Student: The target is a DUF2867 domain-containing protein from Streptomyces.

Its sequence: MDATEIPTLPFIDEHTTTVEANAAAVWRELDALMHGARGFRVAVSTPGHELALVGHHPFSTYALIFHLDEATSGHTRLTAQTRARFPGRAGTLYRRLVIGTGGHALVVRHMLRRVRKRAPQGRGELRDQPPPTCRQSTT

The starting nanobody: EVQLQASGGGLVQAGGSLRLSCAASRSLSIGYPMGWYRQAPGKQRELVASILGEIYTYYPDSVKGRFAISRDNAENTVYLQMNSLKPEDTAVYYCNTYFGLFQEFWGQGTQVTVSS

This is the structural model for those sequences.
């Protein structure tokens, strides 16, 4: 799936947080959090602006899209949008089990909280950090 | 949080069979999606079986007809029956759950070695 096909996936949800750091700092922490994810493919990487990841497994095809919007205050609004399809009866059941129960939302909120907590710690004392390791999704 | 532990691996001759077990640290909803993956040295981790509910199973062609996934919801355990094993099945086998849409929980794997 290329970047132009992401909008063809149905909208699932969107979560937003405000980070007390500029877009560059937020990007570094976001990239570190998501870099090296095995089996995930980066479809869009525009530093400081947008990171889109795509993946699939037998029950769903999905995209996770992060947008960064830096305000004049120097704080950054970080938004995580999920788009996905759930083919067939199995996909419908899977959607109920992972989306309908709130499990997916907890995972995304946890990711956003980590970036929100860590990005300001680098403000004013910038140093490059090794990217974290992410686990691979299904192929 | 869920912790998954795969077990039951070992050394077996080609044509042999093994049964792997994956135990969850806590009860998951009945029918929750589970999968088995394997990773050989220098290769990417690949899916070899998945189950959703009691009837929705998936197998890639490389193992279809030889591997069978099953679950025992009373024991929070998922099994992988591996028959007609081949040397190319040699790998570390991991189990996971699809708790989040794209997030997977992995435990330590169990080594399967198939000798000629």
């Amino acid at each position: 799936m290329d970047a132009t096909e992401i909008p063809t996936l149905p909208f699932i949800d969107e979560h937003t947080t405000t980070v007390e750091a500029n877009a560059a700092a937020v990007w570094r922490e976001l990239d570190a959090l998501m870099h090296g994810a095995r089996g995930f493919r980066v479809a869009v990487s525009t530093p400081g602006h947008e990171l889109a990841l795509v993946g699939h497994h037998p029950f769903s095809t999905y995209a996770l899209i992060f947008h960064l919007d830096e305000a004049t205050s120097g704080h950054t609004r970080l938004t995580a949008q999920t788009r996905a399809r759930f083919p067939g009866r199995a996909g419908t059941l899977y959607r109920r089990l992972v989306i309908g129960t709130g499990g997916h939302a907890l995972v995304v909120r946890h990711m956003l909280r980590r970036v929100r907590k860590r990005a300001p710690q680098g403000r004013g004392e910038l140093r490059d950090q090794p990217p974290p390791t992410c686990r691979q999704s299904t192929t | 949080e869920v912790q998954l532990q795969a077990s039951g691996g070992g050394l077996v001759q080609a044509g042999g069979s093994l049964r792997l077990s994956c135990a969850a640290s806590r009860s998951l909803s009945i029918g929750y999606p589970m999968g088995w993956y394997r990773q050989a040295p220098g290769k990417q981790r690949e899916l070899v079986a998945s189950i959703l509910g009691e009837i929705y199973t998936y197998y890639p062609d490389s193992v279809k007809g030889r591997f069978a996934i099953s679950r025992d919801n009373a024991e929070n355990t998922v099994y992988l029956q591996m028959n007609s094993l081949k040397p190319e099945d040699t790998a570390v086998y991991y189990c996971n759950t699809y708790f989040g849409l794209f997030q997977e929980f992995w435990g330590q794997g169990t080594q399967v070695t198939v000798s000629s």

Tutor: All the structures and outcomes here are computed predictions about the interface, not measurements.

Student: What does L101P do in the binder's CDR3?

Tutor: Predicted affinity is higher, so this becomes the running best. Leucine makes backbone hydrogen bonds to target H57 and Y94. Proline loses those and the contact with target F86, but keeps Y62 and H104 and reaches F40. The whole binder shifts, bringing its I30 against target L97. Proline's rigid ring may set the loop in a shape that suits this aromatic patch.

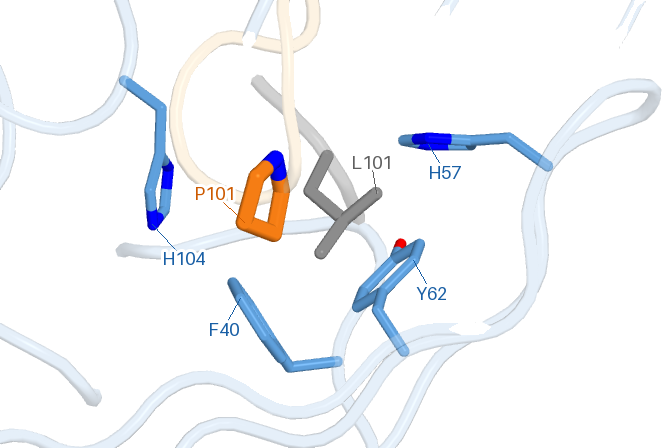
L101P, with the old binder overlaid on the new pose, showing the old side chain in gray, the new in orange and target F40, H57, Y62 and H104 in blue. Each close-up shows one of several predicted models, with close polar atoms joined by dashes; a bond that most other predictions lack is treated as absent in the text.

Student: And P33M, in CDR1?

Tutor: That is computed to be unfavorable, and proline stays. Methionine still meets target F59 and Y94 and adds H57, but binder S50, L52 and Y98 each lose a contact. The longer side chain may nudge these neighbors out of place.

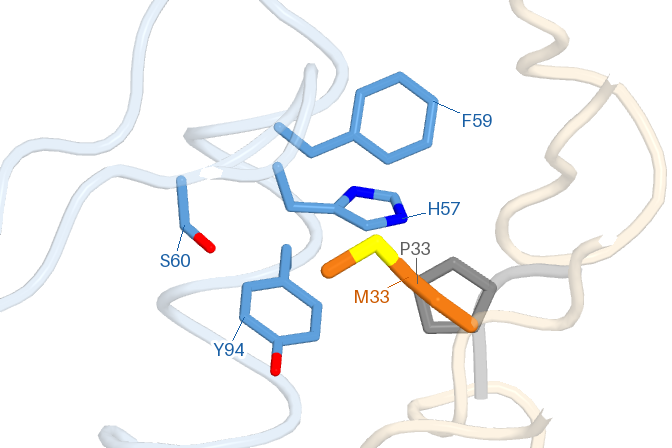
P33M beside target H57, F59, S60 and Y94.

Student: What about F102L, in CDR3?

Tutor: It is computed to be favorable and is carried forward. Leucine keeps phenylalanine's hydrophobic partners, target M34, L64, V107 and V108, while giving up H104 and M111. Binder P101 now reaches target L64 too, so this version of the loop may settle more snugly.

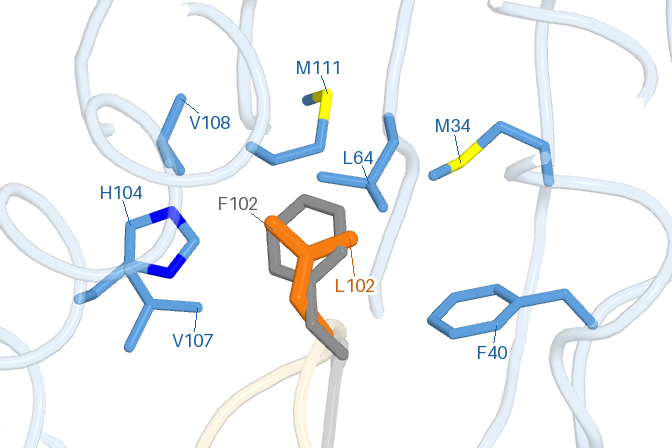
F102L among target M34, L64, H104, V107, V108 and M111.

Student: Next door, how does Q103R fare?

Tutor: Predicted affinity rises, and arginine joins the running best. Both side chains lie against target V107. Arginine is longer and positively charged, but no new contact explains the gain.

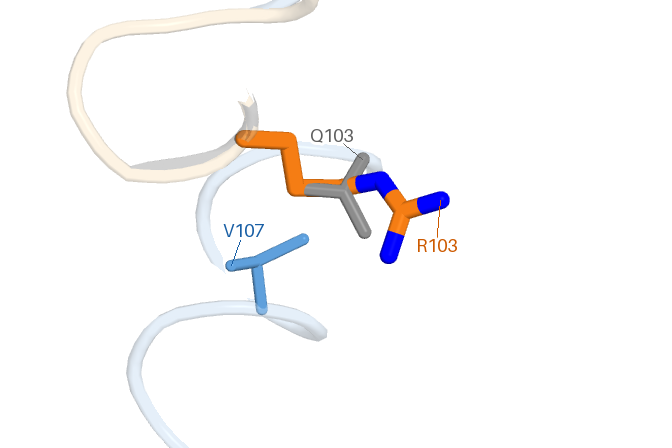
Q103R next to target V107.

Student: What happens with L102W?

Tutor: Predicted affinity is far lower, so leucine remains. Tryptophan loses target M34, picks up M111 and H104, and hydrogen-bonds to that histidine. Added contacts need not mean a better fit: the large ring may sit awkwardly in the loop as it stands.

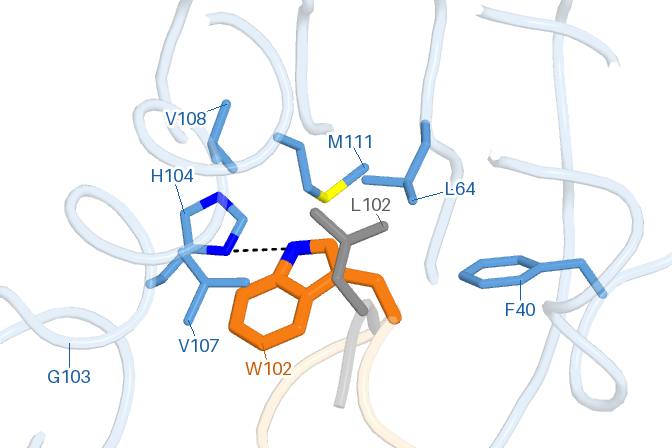
L102W among target L64, H104, V107, V108 and M111.

Student: And S50V+G100S+P101I+R103I, spanning CDR2 and CDR3?

Tutor: The set is computed to be strongly unfavorable and is dropped. It gives no reliable pose, so its contacts are unknown. In the running best, binder S50 touches target P58 and F59, G100 makes a backbone hydrogen bond to target Y94, P101 occupies the aromatic patch and R103 meets target V107. Replacing glycine and proline together could reshape the loop, but no single change can be blamed.

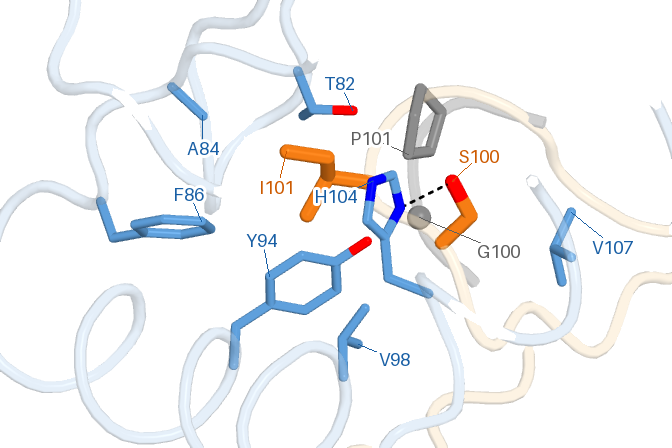
P101I and G100S near target F86, Y94, V98, H104 and V107.

Student: What comes of G31I+F99D+P101L+R103L, in CDR1 and CDR3?

Tutor: Much lower predicted affinity, and nothing is kept. The binder cannot be placed with confidence. Its G31 only grazes the target beforehand, whereas F99 rests on target V98 and G103, a nonpolar spot that may tolerate aspartate poorly. The set also undoes the helpful proline, and these effects cannot be separated.

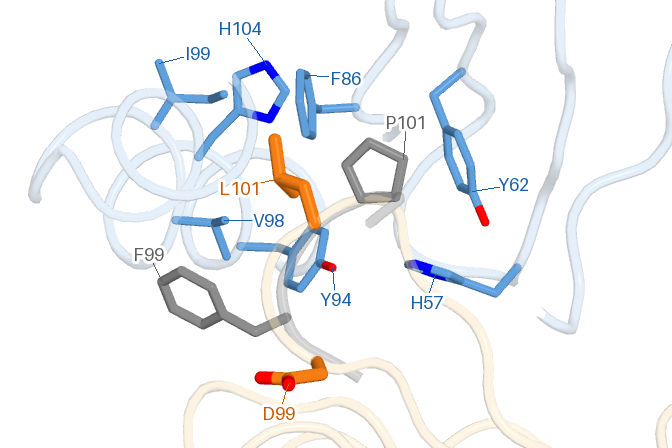
P101L and F99D near target H57, Y62, Y94, V98 and H104.

Student: How about E54N, in CDR2?

Tutor: Predicted affinity is essentially unchanged, so the running best stands. Neither residue holds a steady contact with the target, which probably explains why removing the charge matters so little.

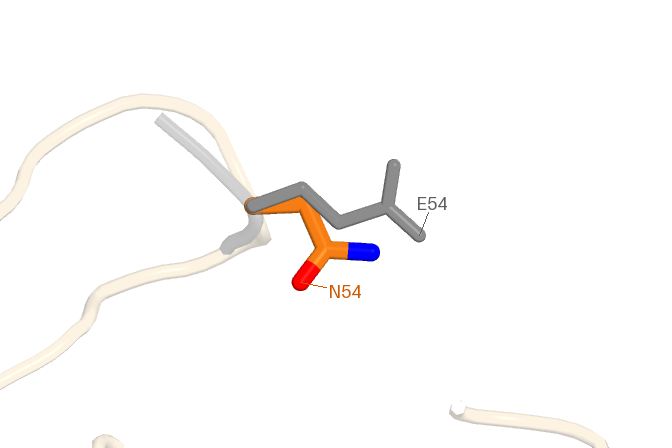
E54N, with no target residue close enough to draw.

Student: And L52A+Y98F+F99I+P101G, in CDR2 and CDR3?

Tutor: This round is computed to be very unfavorable and is set aside. No dependable pose emerges. Binder L52 normally covers target F59, A90, L93 and Y94, and binder Y98 hydrogen-bonds to the backbone of target P58. Alanine removes hydrophobic bulk, phenylalanine lacks the hydroxyl, isoleucine replaces a ring and glycine loosens the loop. Any of these could contribute.

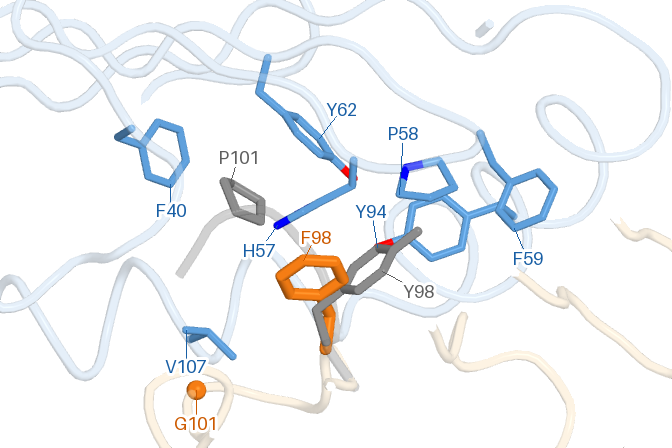
Y98F and P101G, overlaid on the earlier pose, with target F40, H57, P58, Y62 and Y94.

Student: What does G100V do in CDR3?

Tutor: It lowers predicted affinity, so glycine stays. Valine reaches target V98, H104 and V107, and the backbone hydrogen bond to target Y94 passes to binder F99. Meanwhile binder P101 trades target L64 and H104 for H57, and binder Y98 stops packing against target P58. Making room for valine seems to cost its neighbors here.

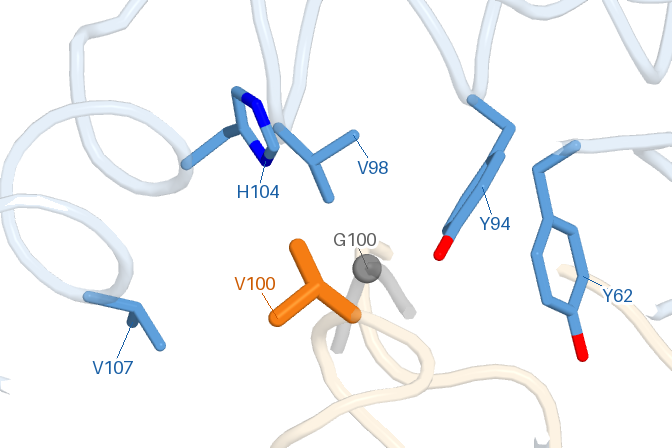
G100V among target Y62, Y94, V98, H104 and V107.

Student: What about I30S+L52I+F99D+R103L, across all three CDRs?

Tutor: Predicted affinity falls sharply, and the running best is unchanged. The pose is too uncertain to read. Polar residues replace binder I30, which touches target L97, and F99, which touches target V98. That could weaken hydrophobic packing, though the other two changes may matter as well.

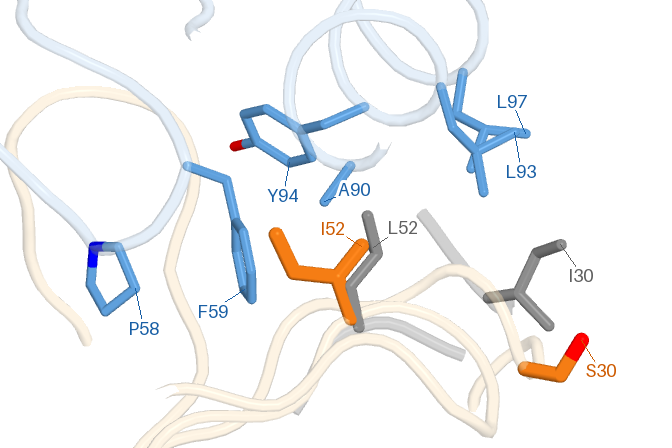
L52I and I30S, overlaid on the earlier pose, with target F59, A90, L93, Y94 and L97.

Student: And S50M+Y56I+Y98S+R103M, in CDR2 and CDR3?

Tutor: It is computed to be highly unfavorable and is discarded. Again there is no trustworthy pose. All four original residues contact the target, and two are tyrosines whose broad rings may be hard to replace, but this round isolates none of them.

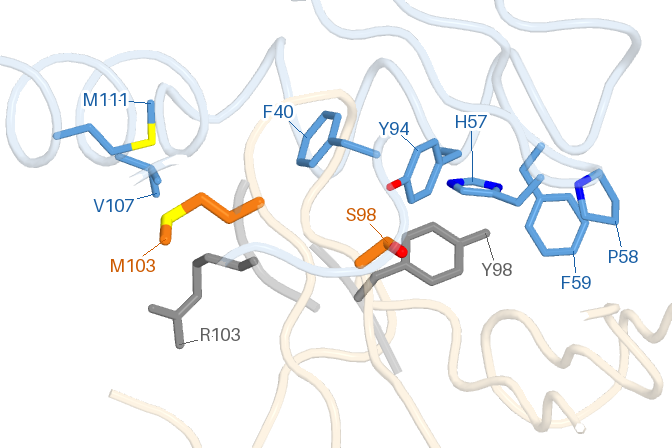
Y98S and R103M near target H57, P58, Y94, V107 and M111.

Student: What does Y56G do by itself?

Tutor: Predicted affinity is lower, and tyrosine is retained. Its ring lies along target R89, A90 and L93, while glycine merely brushes F59. Leaving that stretch of helix uncovered is the likely cost.

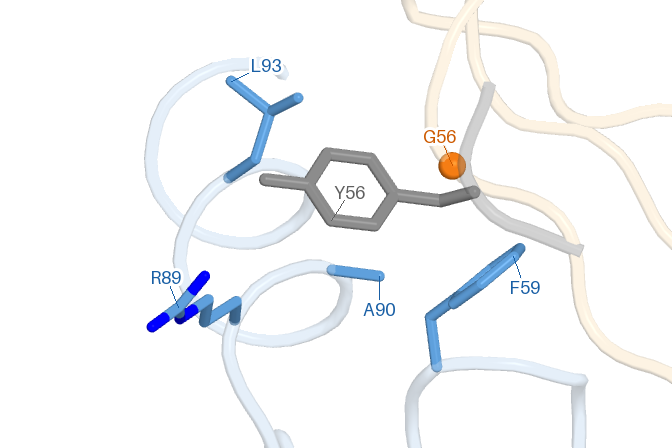
Y56G beside target F59, R89, A90 and L93.

Student: And Y98I by itself?

Tutor: Predicted affinity drops steeply, so this tyrosine stays too. It touches target H57, P58 and Y94 and hydrogen-bonds to the P58 backbone. Isoleucine packs only against H57, with a backbone hydrogen bond to Y94. Binder I30, S50 and F99 also lose contacts, suggesting that the ring helps seat all three loops.

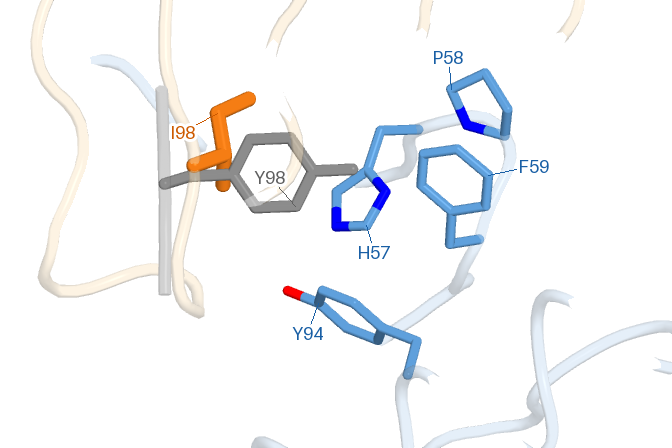
Y98I among target H57, P58, F59 and Y94.

Student: What happens with G31S+E54N+G100V+L102W, across all three CDRs?

Tutor: The combination is computed to be favorable and becomes the running best. Binder S31 grazes the target as glycine does, and N54 has no steady contact. V100 meets target H104 and V107, while binder F99 takes over the hydrogen bond to target Y94 and gains V107. W102 keeps target L64 and V107 and exchanges M34 and V108 for Y62 and M111, while binder P101 loses target F40 and L64.

Individually, G100V is computed to be unfavorable, L102W strongly so and E54N neutral. Valine may rearrange the loop so that tryptophan sits differently, but G31S is never tested alone, and the credit belongs to the set.

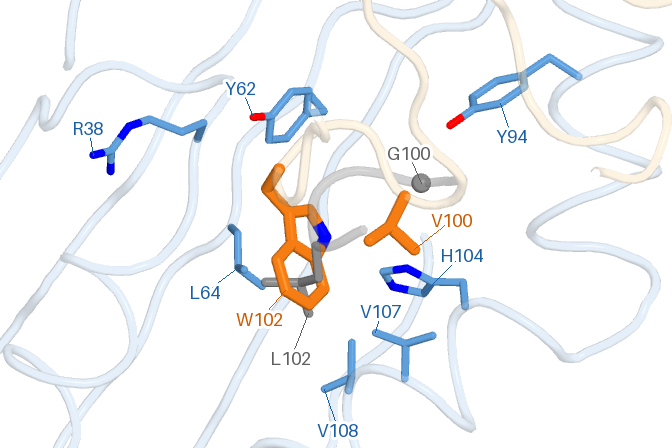
L102W and G100V among target Y62, L64, Y94, H104 and V107.

Student: Which design is best overall?

Tutor: The one carrying G31S+E54N+G100V+L101P+F102W+Q103R. Its predicted affinity is far higher than the starting design's, and its interface is modelled with confidence.

Its sequence: EVQLQASGGGLVQAGGSLRLSCAASRSLSISYPMGWYRQAPGKQRELVASILGNIYTYYPDSVKGRFAISRDNAENTVYLQMNSLKPEDTAVYYCNTYFVPWREFWGQGTQVTVSS

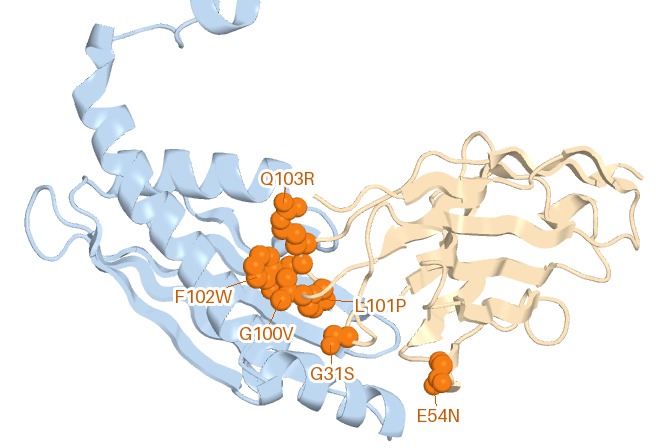
The final complex, with the target in pale blue, the binder in pale orange and side chains that differ from the start as orange spheres.

Student: So what does this target want from a binder?

Tutor: The predictions favor a largely hydrophobic, aromatic face. In CDR3, that means tyrosine at 98 against target H57 and Y94, proline at 101 against target Y62, and a hydrophobic residue at 102 against target L64 and V107. Positions 100 and 102 appear best chosen together: leucine suits the glycine loop, while tryptophan is favored only in the set containing valine. Arginine is preferred to glutamine at 103, and in the final design binder R103 and E104 both make backbone hydrogen bonds with target R38.

In CDR2, the predictions favor keeping Y56 on the target helix around A90 and L93, while position 54 accepts glutamate or asparagine. Binder I30, L52 and F99 add nonpolar packing along that helix, though they are only ever changed in groups. The predictions argue against stripping the rings from binder 56 or 98, putting methionine at 33, or replacing several of these packing residues at once.